The target is a bacterial cupin domain-containing protein, from a family built around a small β-barrel. The site is mostly loops, which mix exposed aromatic rings and prolines with charged side chains, plus a few residues from neighbouring strands.

Target sequence: MTPPVTNLFAPASGVDSERETFHPLLESPHVKLEHIISRGQSSPPDFWYDQKEDEWVLLLRGGATLEFADGGMVELHSGDHLTIPKHVRHRVHRTSEDAIWLALFLKV

The starting design is an 82-residue helical minibinder: QKFSEKALNKARKLGVSDESVYKLFEREKKRLKENGVIPEDDDENDDELLLRFLDFYEEARQKPRTFSFQGFYDGFVEFLKQ

The predicted pose of the binder on its target:
């Protein structure tokens, strides 16, 4: 029996919603890995994430801007990645119409 | 603004400034009225609505998944149905 192979650059199903698409790739008691597709979405004004888990995020394709509560603005291009420590407040300021992400959450 | 001490204390515990959380709350309340989820002239329940919003906000900001602008509103609408 051969494990299935998928491609993270493969076209997502035709979703006309204004929501990002989230696809779990791997989950265990210690980590969660998600494949995320953004289509120009951004966080609501004045909304800030404050997560209980460290998050490593990689932008596989497209462009994005993250905003941090201390005023930092981080521009991401394809191939860029960073770790956002737990409780570091941030929001998604902008995504391109074709953005693809990987997000790894470190569970305690 | 005429919010109870309970609602103000909850916002402070979340580390959200009064100005920031009220802007977001007023925006979402306006959308609820525009979409017929609550009556246009319903301002008498603002304190209870804010408390529900703060509960939703606490949950939403801790999720590992990103919420879009529309996804945030839809999530709040679903939360209110509970």
């Amino acid at each position: 029996m051969t494990p299935p192979v998928t491609n993270l650059f493969a076209p997502a199903s035709g979703v006309d919603s204004e929501r990002e698409t989230f696809h779990p790739l791997l989950e265990s008691p210690h980590v969660k890995l998600e494949h995320i597709i953004s289509r120009g979405q951004s966080s609501p004004p004045d909304f800030w994430y404050d997560q209980k888990e460290d998050e490593w995020v990689l932008l596989l394709r497209g462009g994005a801007t993250l905003e941090f509560a201390d005023g930092g603005m981080v521009e991401l291009h394809s191939g860029d990645h960073l770790t956002i420590p737990k409780h570091v407040r941030h929001r998604v300021h902008r995504t391109s119409e074709d953005a693809i992400w990987l997000a790894l959450f470190l569970k305690v | 603004q005429k919010f109870s001490e309970k609602a103000l204390n909850k916002a402070r515990k979340l580390g959200v400034s009064d100005e920031s959380v009220y802007k977001l709350f007023e925006r979402e309340k306006k959308r609820l009225k525009e979409n017929g989820v609550i009556p246009e002239d319903d301002d008498e329940n603002d304190d209870e609505l804010l408390l529900r919003f703060l509960d939703f906000y606490e949950e939403a900001r801790q999720k590992p998944r990103t919420f879009s602008f529309q996804g945030f509103y839809d999530g709040f609408v679903e939360f209110l149905k509970q």

All structures and binding changes here are a computational model's predictions rather than experimental observations. Each mutant is made from, and compared with, the best design so far, which I'll call the parent.

## Mutant 1: F67R and F69P

Binder Phe67, in a loop, makes a backbone hydrogen bond to target Tyr49, while Phe69 in helix 4 rests on target Pro44 and Pro45. Against the target, this mutant is predicted to perform better than the starting design.

Arg67 keeps that bond, lies against target Glu20, Phe22 and Tyr49, and pairs backbones with target Ser43. Pro69 still meets target Pro44. Broader loop contact and a stiffer helix start could both help, though their shares can't be separated. Both replacements carry forward.

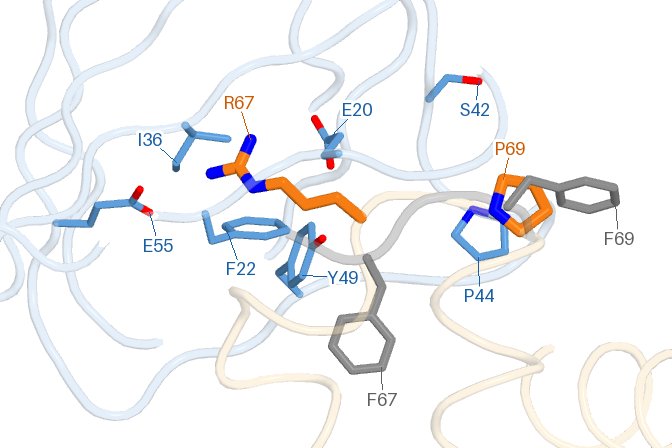
F67R and F69P, with old side chains in gray, new ones in orange, and target residues including Glu20, Phe22, Pro44 and Tyr49 in blue. Each close-up shows one of several predicted models, with close polar atoms joined by dashes; the text counts only contacts that most of the models share.

## Mutant 2: P64N

In the binder's loop, Pro64 leans on target Phe22. The predicted affinity class for P64N is unaltered. Asn64 finds no lasting contact, so this parent seems able to spare the proline's packing. With nothing gained, Pro64 stays.

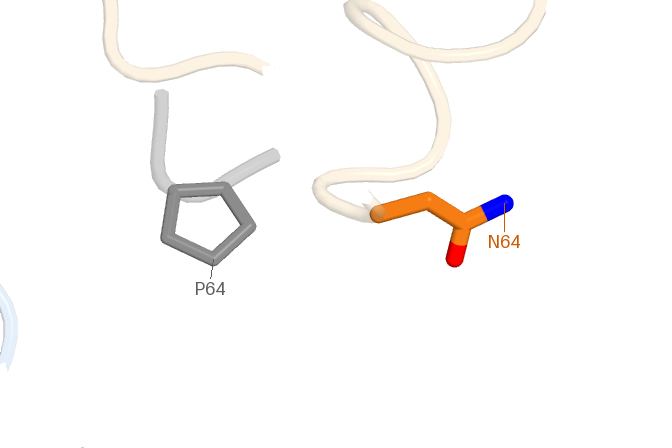
P64N, with the old binder laid onto the new pose and no target residue near enough to draw.

## Mutant 3: R61S

Binder Arg61 in helix 3 touches target Tyr49 and holds target Asp50 by a salt bridge and a backbone hydrogen bond, but sits near the target's positive Arg89. As a result of R61S, predicted affinity holds.

Ser61 keeps the backbone bond and contacts target Phe47 and Tyr49. Losing the salt bridge may be offset by relief of the charge repulsion. The parent is unchanged.

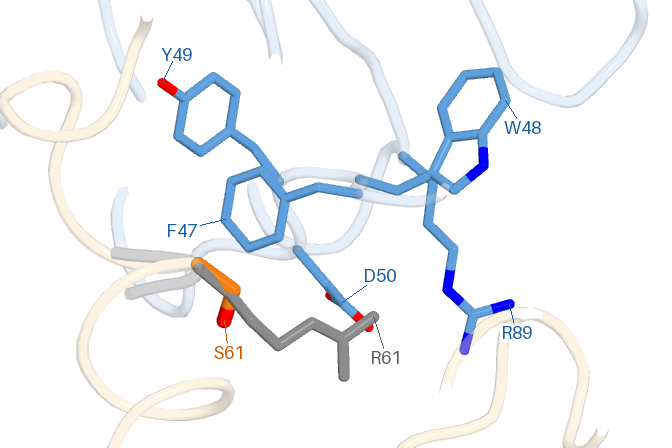
R61S beside target Phe47, Tyr49, Asp50 and Arg89.

## Mutant 4: L24M and Y57P

Binder Leu24 in helix 2 and Tyr57 in helix 3 both press against target Phe47. This mutant is predicted to perform far worse than the parent. The model cannot place it reliably, so there are no new contacts to interpret. Proline lacks the backbone NH a helix needs and is the likelier culprit, but methionine may contribute.

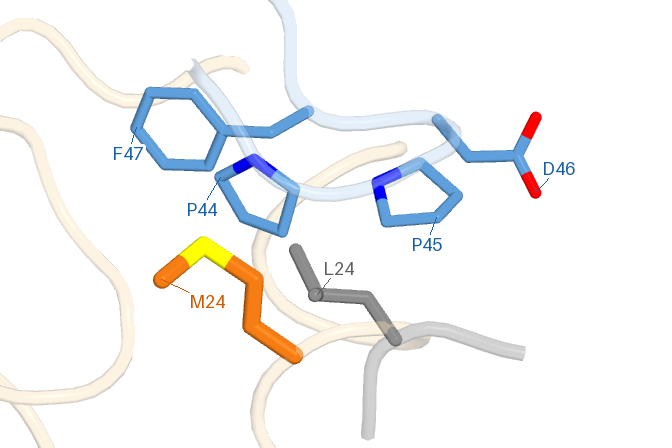
L24M beside target Pro44, Pro45, Asp46 and Phe47.

## Mutant 5: P64L and F72I

Binder Pro64 touches target Phe22, and Phe72 in helix 4 covers target Pro44 and Phe47. The predicted affinity class for the pair is severely compromised, and the binding pose is uncertain. Since position 64 tolerates asparagine in this parent, I suspect the loss of the Phe72 ring, although neither replacement is tested alone.

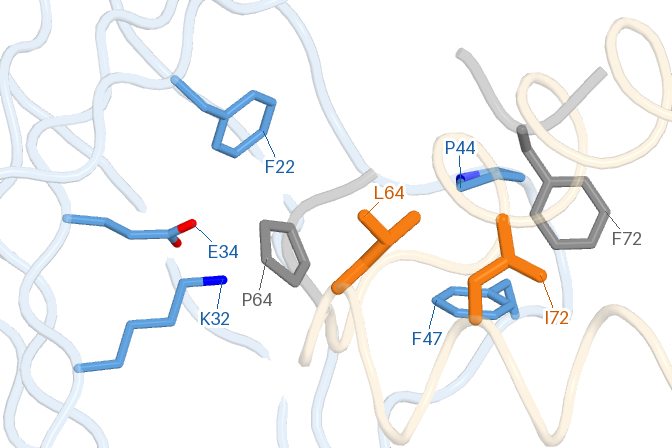
P64L and F72I laid onto the earlier design's pose, near target Phe22, Pro44 and Phe47.

## Mutant 6: R67H

Binder Arg67 spans target Glu20, Phe22 and Tyr49, with backbone bonds to target Ser43 and Tyr49. With R67H, computed affinity holds steady. His67 covers the same residues and hydrogen-bonds to target Tyr49, suggesting that a full positive charge isn't essential here. The parent keeps arginine.

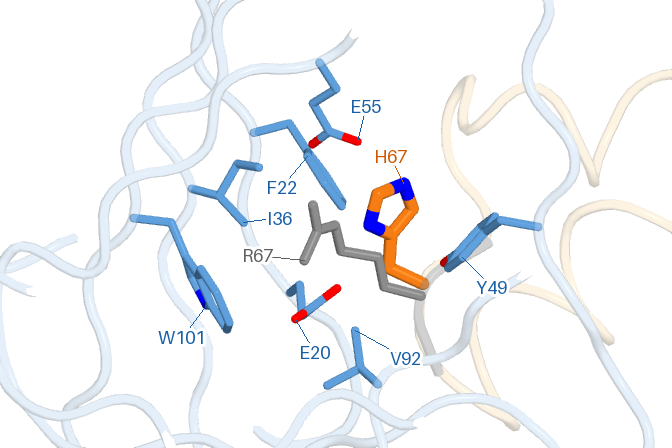
R67H among target residues including Glu20, Phe22 and Tyr49.

## Mutant 7: P69G

Binder Pro69 sits against target Pro44. The P69G mutant is expected to perform worse than the parent.

Gly69 only grazes target Ser42 and Pro44. Binder Arg61 gains a bond to the target's Trp48 backbone, but binder Arg27 and Ser68 lose bonds to target Asp46 and Glu18, respectively. Glycine probably gives up both packing surface and rigidity.

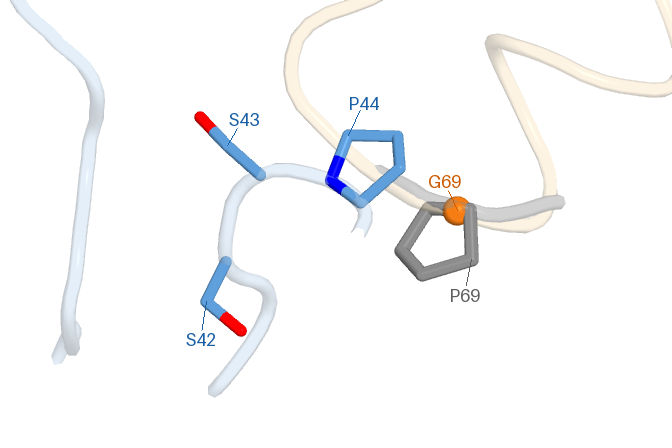
P69G beside target Ser42, Ser43 and Pro44.

## Mutant 8: R61H

Binder Arg61 contacts target Tyr49 and Asp50. For R61H, modelled affinity is badly compromised, and no dependable pose emerges. Both flexible arginine and small serine fit here, so a rigid ring close to the backbone may be the problem, but there are no contacts to confirm it.

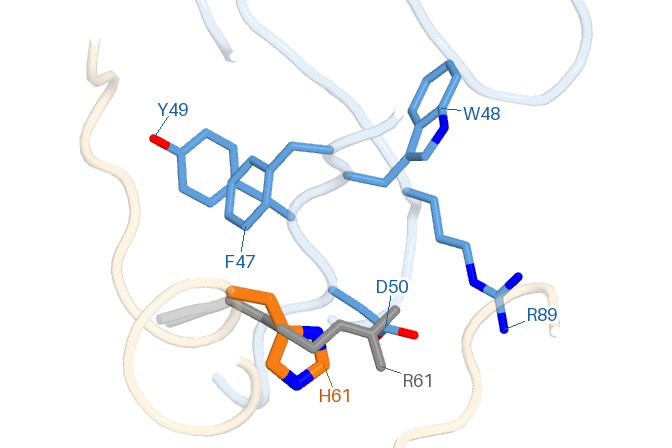
R61H with target Phe47, Trp48, Tyr49, Asp50 and Arg89.

## Mutant 9: A60R

Binder Ala60 in helix 3 puts its methyl group against target Phe47. As a result of A60R, predicted affinity decreases. Arg60 still touches that ring, and binder Val16 even gains contact with target Trp48, so the contacts don't explain the drop. A long, charged side chain may simply suit this hydrophobic spot poorly.

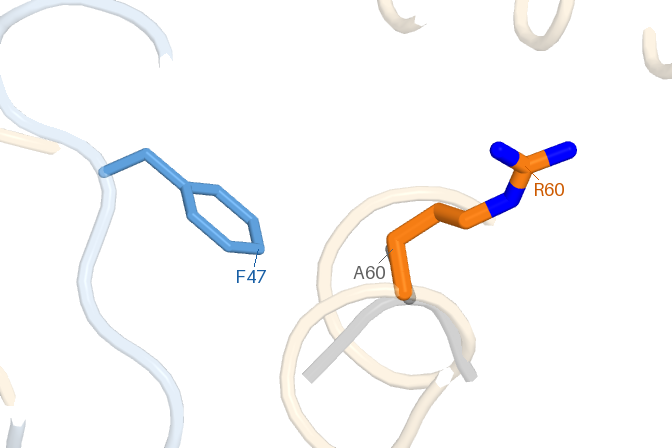
A60R next to target Phe47.

## Mutant 10: K23R

Binder Lys23 in helix 2 lies against target Asp46 without forming a salt bridge. The K23R mutant is predicted to outperform the parent.

Arg23 does form the bridge, plausibly because its guanidinium group reaches the carboxylate with better geometry. Binder Leu24 also meets target Asp46, and binder Val16 and Arg61 engage target Trp48. In exchange, binder Ala60 leaves target Phe47, and Arg61 loses its bridge to target Asp50. K23R carries forward.

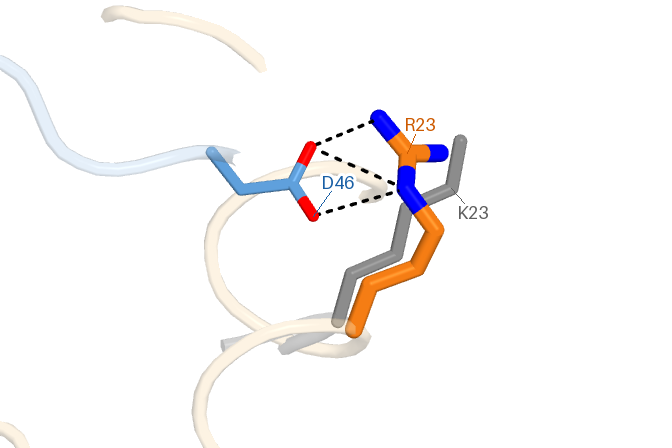
K23R next to target Asp46.

## Mutant 11: R61S and R65W

Binder Arg61 now runs along target Phe47 to Asp50, still near target Arg89, while binder Arg65 in the loop touches target Phe22. The predicted affinity class for this pair is improved.

Ser61 preserves the backbone bond to target Asp50. Trp65 lies on target Glu20 and Phe22, and its backbone bonds to target Tyr49. Binder Ala60 returns to target Phe47 and Ser68 adds a bond to target Glu18, though binder Asp74 loses its salt bridge to target Arg19. R61S alone is neutral in an earlier parent, which points to the broad tryptophan ring or to the combination. Both replacements carry forward.

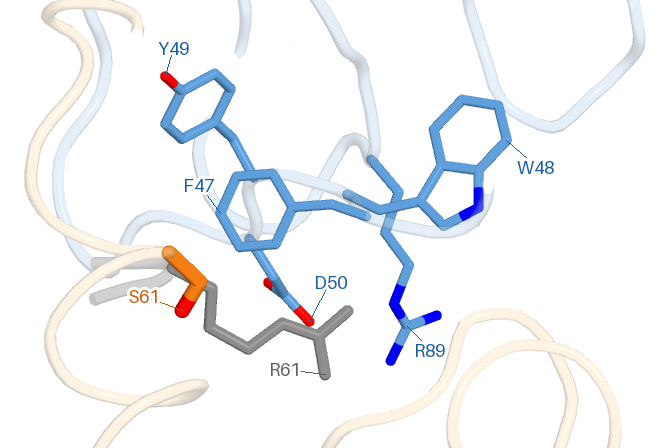
R61S with target Phe47, Trp48, Tyr49, Asp50 and Arg89.

## Mutant 12: P64G

In this parent, binder Pro64 rests on target Phe105. As a result of P64G, computed affinity falls sharply.

Gly64 only brushes target Tyr49, and binder Ser68 loses packing and a hydrogen bond with target Glu18. Given the earlier tolerance of asparagine, glycine's flexibility may be the trouble, or the proline may matter more beside Trp65.

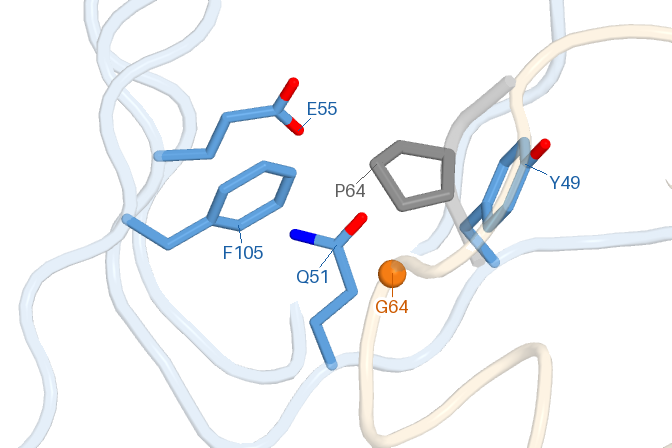
P64G near target Tyr49, Gln51, Glu55 and Phe105.

## Mutant 13: P64G and W65R

Binder Pro64 meets target Phe105, and Trp65 covers target Glu20 and Phe22. Against the target, this mutant is predicted to perform worse than the parent.

Gly64 makes little contact, but Arg65 keeps the backbone bond to target Tyr49 and forms a salt bridge with target Glu34. Binder Asp74 also regains target Arg19. These charge pairs may be why the drop is milder than for P64G alone.

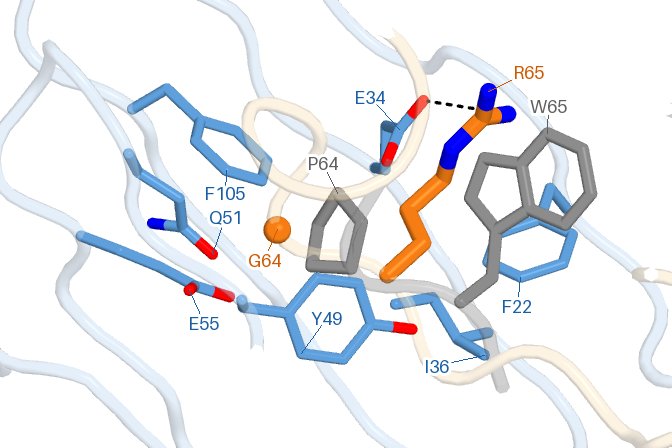
P64G and W65R among target residues including Phe22, Glu34, Tyr49 and Phe105.

## Mutant 14: L24Y

Binder Leu24 nestles against target Asp46 and Phe47. Predicted affinity for L24Y is heavily compromised.

Tyr24 keeps both contacts and adds target Pro44, while binder Tyr57 gains a bond to the target's Asp46 backbone. None of that explains the loss. Perhaps the larger ring strains the packing around target Phe47.

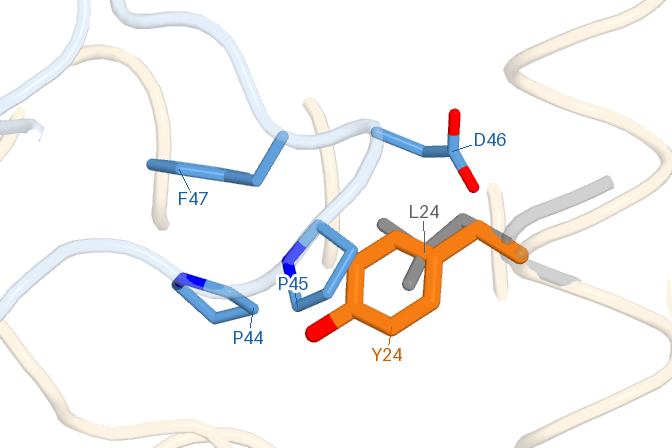
L24Y beside target Pro44, Pro45, Asp46 and Phe47.

## Mutant 15: P64G and T66I

Binder Pro64 touches target Phe105. In the same loop, Thr66 hydrogen-bonds to target Glu20 through both backbone and side chain, and contacts target Gln41, Ser42 and Val92. With these replacements, modelled affinity decreases greatly.

Gly64 merely skims the surface, and Ile66 trades the threonine's network for a backbone bond to target Tyr49. Binder Gln62 also loses its bonds to the target backbone. Removing the hydroxyl looks costly, but P64G alone already causes a large predicted drop.

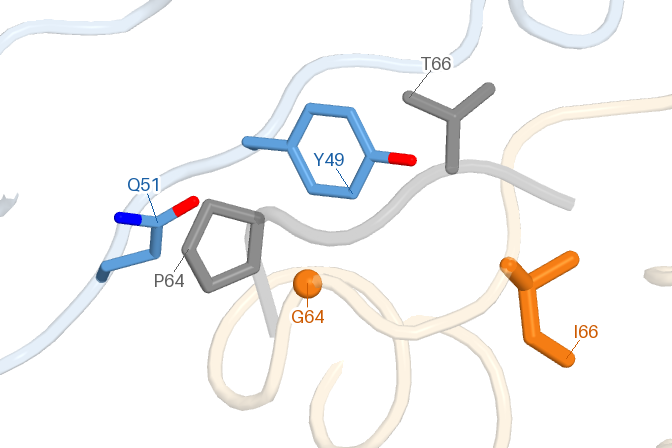
P64G and T66I near target Tyr49 and Gln51, with the old binder laid onto the new pose.

## Mutant 16: R27A and A60F

Binder Arg27 in helix 2 bonds to the target's Pro45 backbone and bridges to its Asp46, while binder Ala60 touches target Phe47. The mutant is expected to perform much worse than the parent.

Ala27 has no stable contact, Phe60 meets target Phe47 and Tyr49, and the binder shifts, bringing its loop against target Lys32 and Glu34. The lost polar anchor, the added bulk, or both could be responsible.

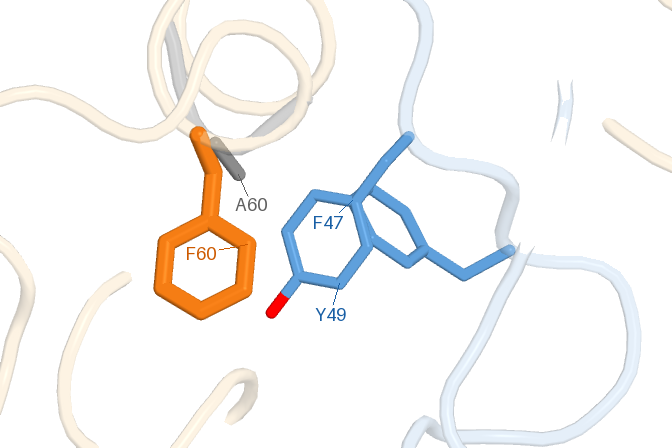
A60F beside target Phe47 and Tyr49.

## Mutant 17: Y57R and Q62Y

Binder Tyr57 lies on target Phe47 and bonds to the target's Trp48 backbone. Gln62, also in helix 3, contacts target Gln51 and Lys52 and bonds to the backbone of target Asp50 and Lys52. The predicted affinity class is severely compromised, with no trustworthy pose. Either replacement could disrupt how helix 3 follows this target loop.

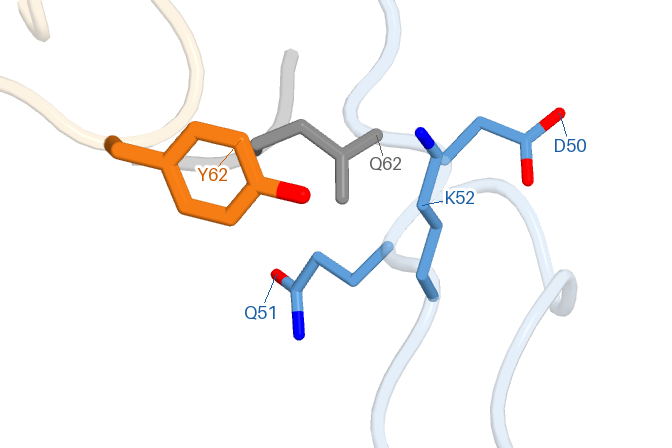
Q62Y laid onto the earlier design's pose, with target Asp50, Gln51 and Lys52.

## Mutant 18: Q62K and R67L

Binder Gln62 holds the target backbone at Asp50 and Lys52, while binder Arg67 now lies against the like-charged target Arg19. As a result of these replacements, predicted affinity drops steeply.

Lys62 makes only glancing contact, Leu67 has a backbone bond to target Tyr49, and binder Ser68 loosens its hold on target Glu18. Any relief of repulsion is apparently outweighed, perhaps by losing the glutamine's hydrogen bonds, though neither replacement is isolated.

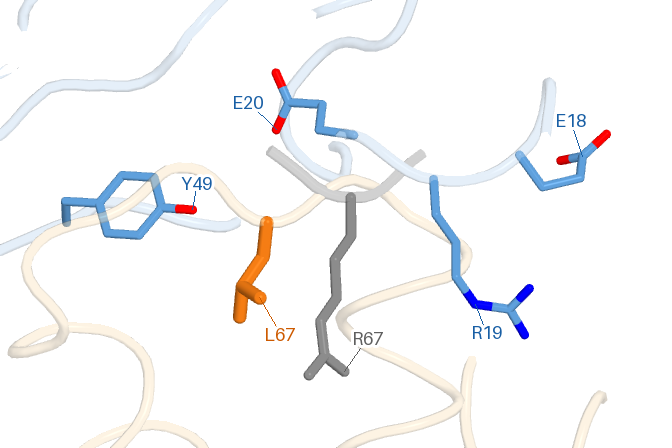
R67L near target Glu18, Arg19, Glu20 and Tyr49.

## Mutant 19: G71N

Binder Gly71 in helix 4 scarcely reaches target Glu18. The G71N mutant is predicted to perform worse than the parent.

Asn71 contacts target Arg19 and bonds to the target's Glu20 backbone. Binder Arg67 and Asp74 gain bonds too, but Ser68 loses packing and a hydrogen bond with target Glu18. The added side chain may displace a better arrangement.

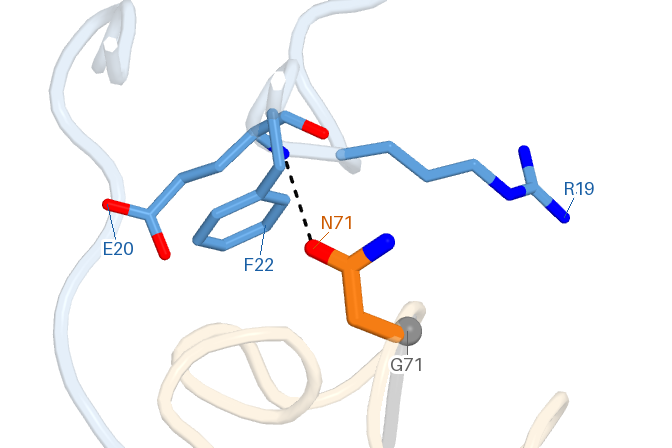
G71N near target Arg19, Glu20 and Phe22, with the old binder laid onto the new pose.

## The overall picture

The best design is mutant 11, which carries K23R, R61S, R65W, F67R and F69P. It is predicted to bind far better than the start, and its interface is modelled with confidence.

Its sequence: QKFSEKALNKARKLGVSDESVYRLFEREKKRLKENGVIPEDDDENDDELLLRFLDFYEEASQKPWTRSPQGFYDGFVEFLKQ

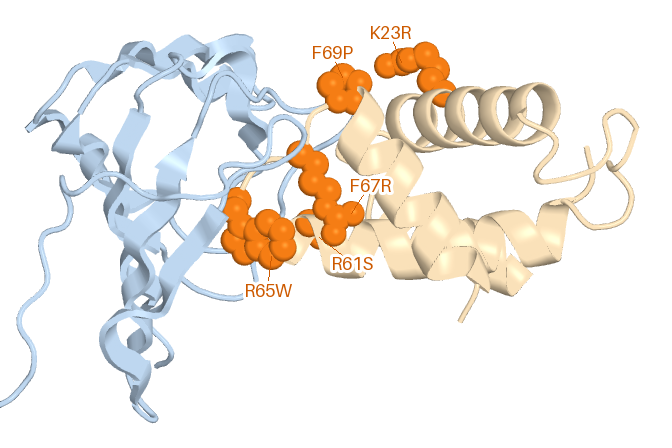
The whole final complex, with the target in pale blue, the binder in pale orange and side chains that differ from the start as orange spheres.

The predictions favor a snug hydrophobic cradle around target Pro44 and Phe47. On the binder, that means leucine at 24, aromatics at 57 and 72, a small alanine at 60 and proline at 69. Beside it, they favor binder arginines at 23 and 27 to pair with target Asp46, and Ser61 and Gln62 to hydrogen-bond with the target backbone at Asp50 and Lys52.

In the binder's loop, the preferred arrangement puts Pro64 on target Phe105, Trp65 on target Phe22, and the small hydroxyl residues Thr66 and Ser68 on target Glu20 and Glu18. Binder position 67 appears to accept arginine or histidine, at least in the earlier parent.

The predictions disfavor glycine at binder positions 64 and 69, extra bulk at 24, 60 and 71, histidine at 61, and probably proline within helix 3. Be wary of a replacement just because it adds contacts: several here do so and still lower predicted affinity.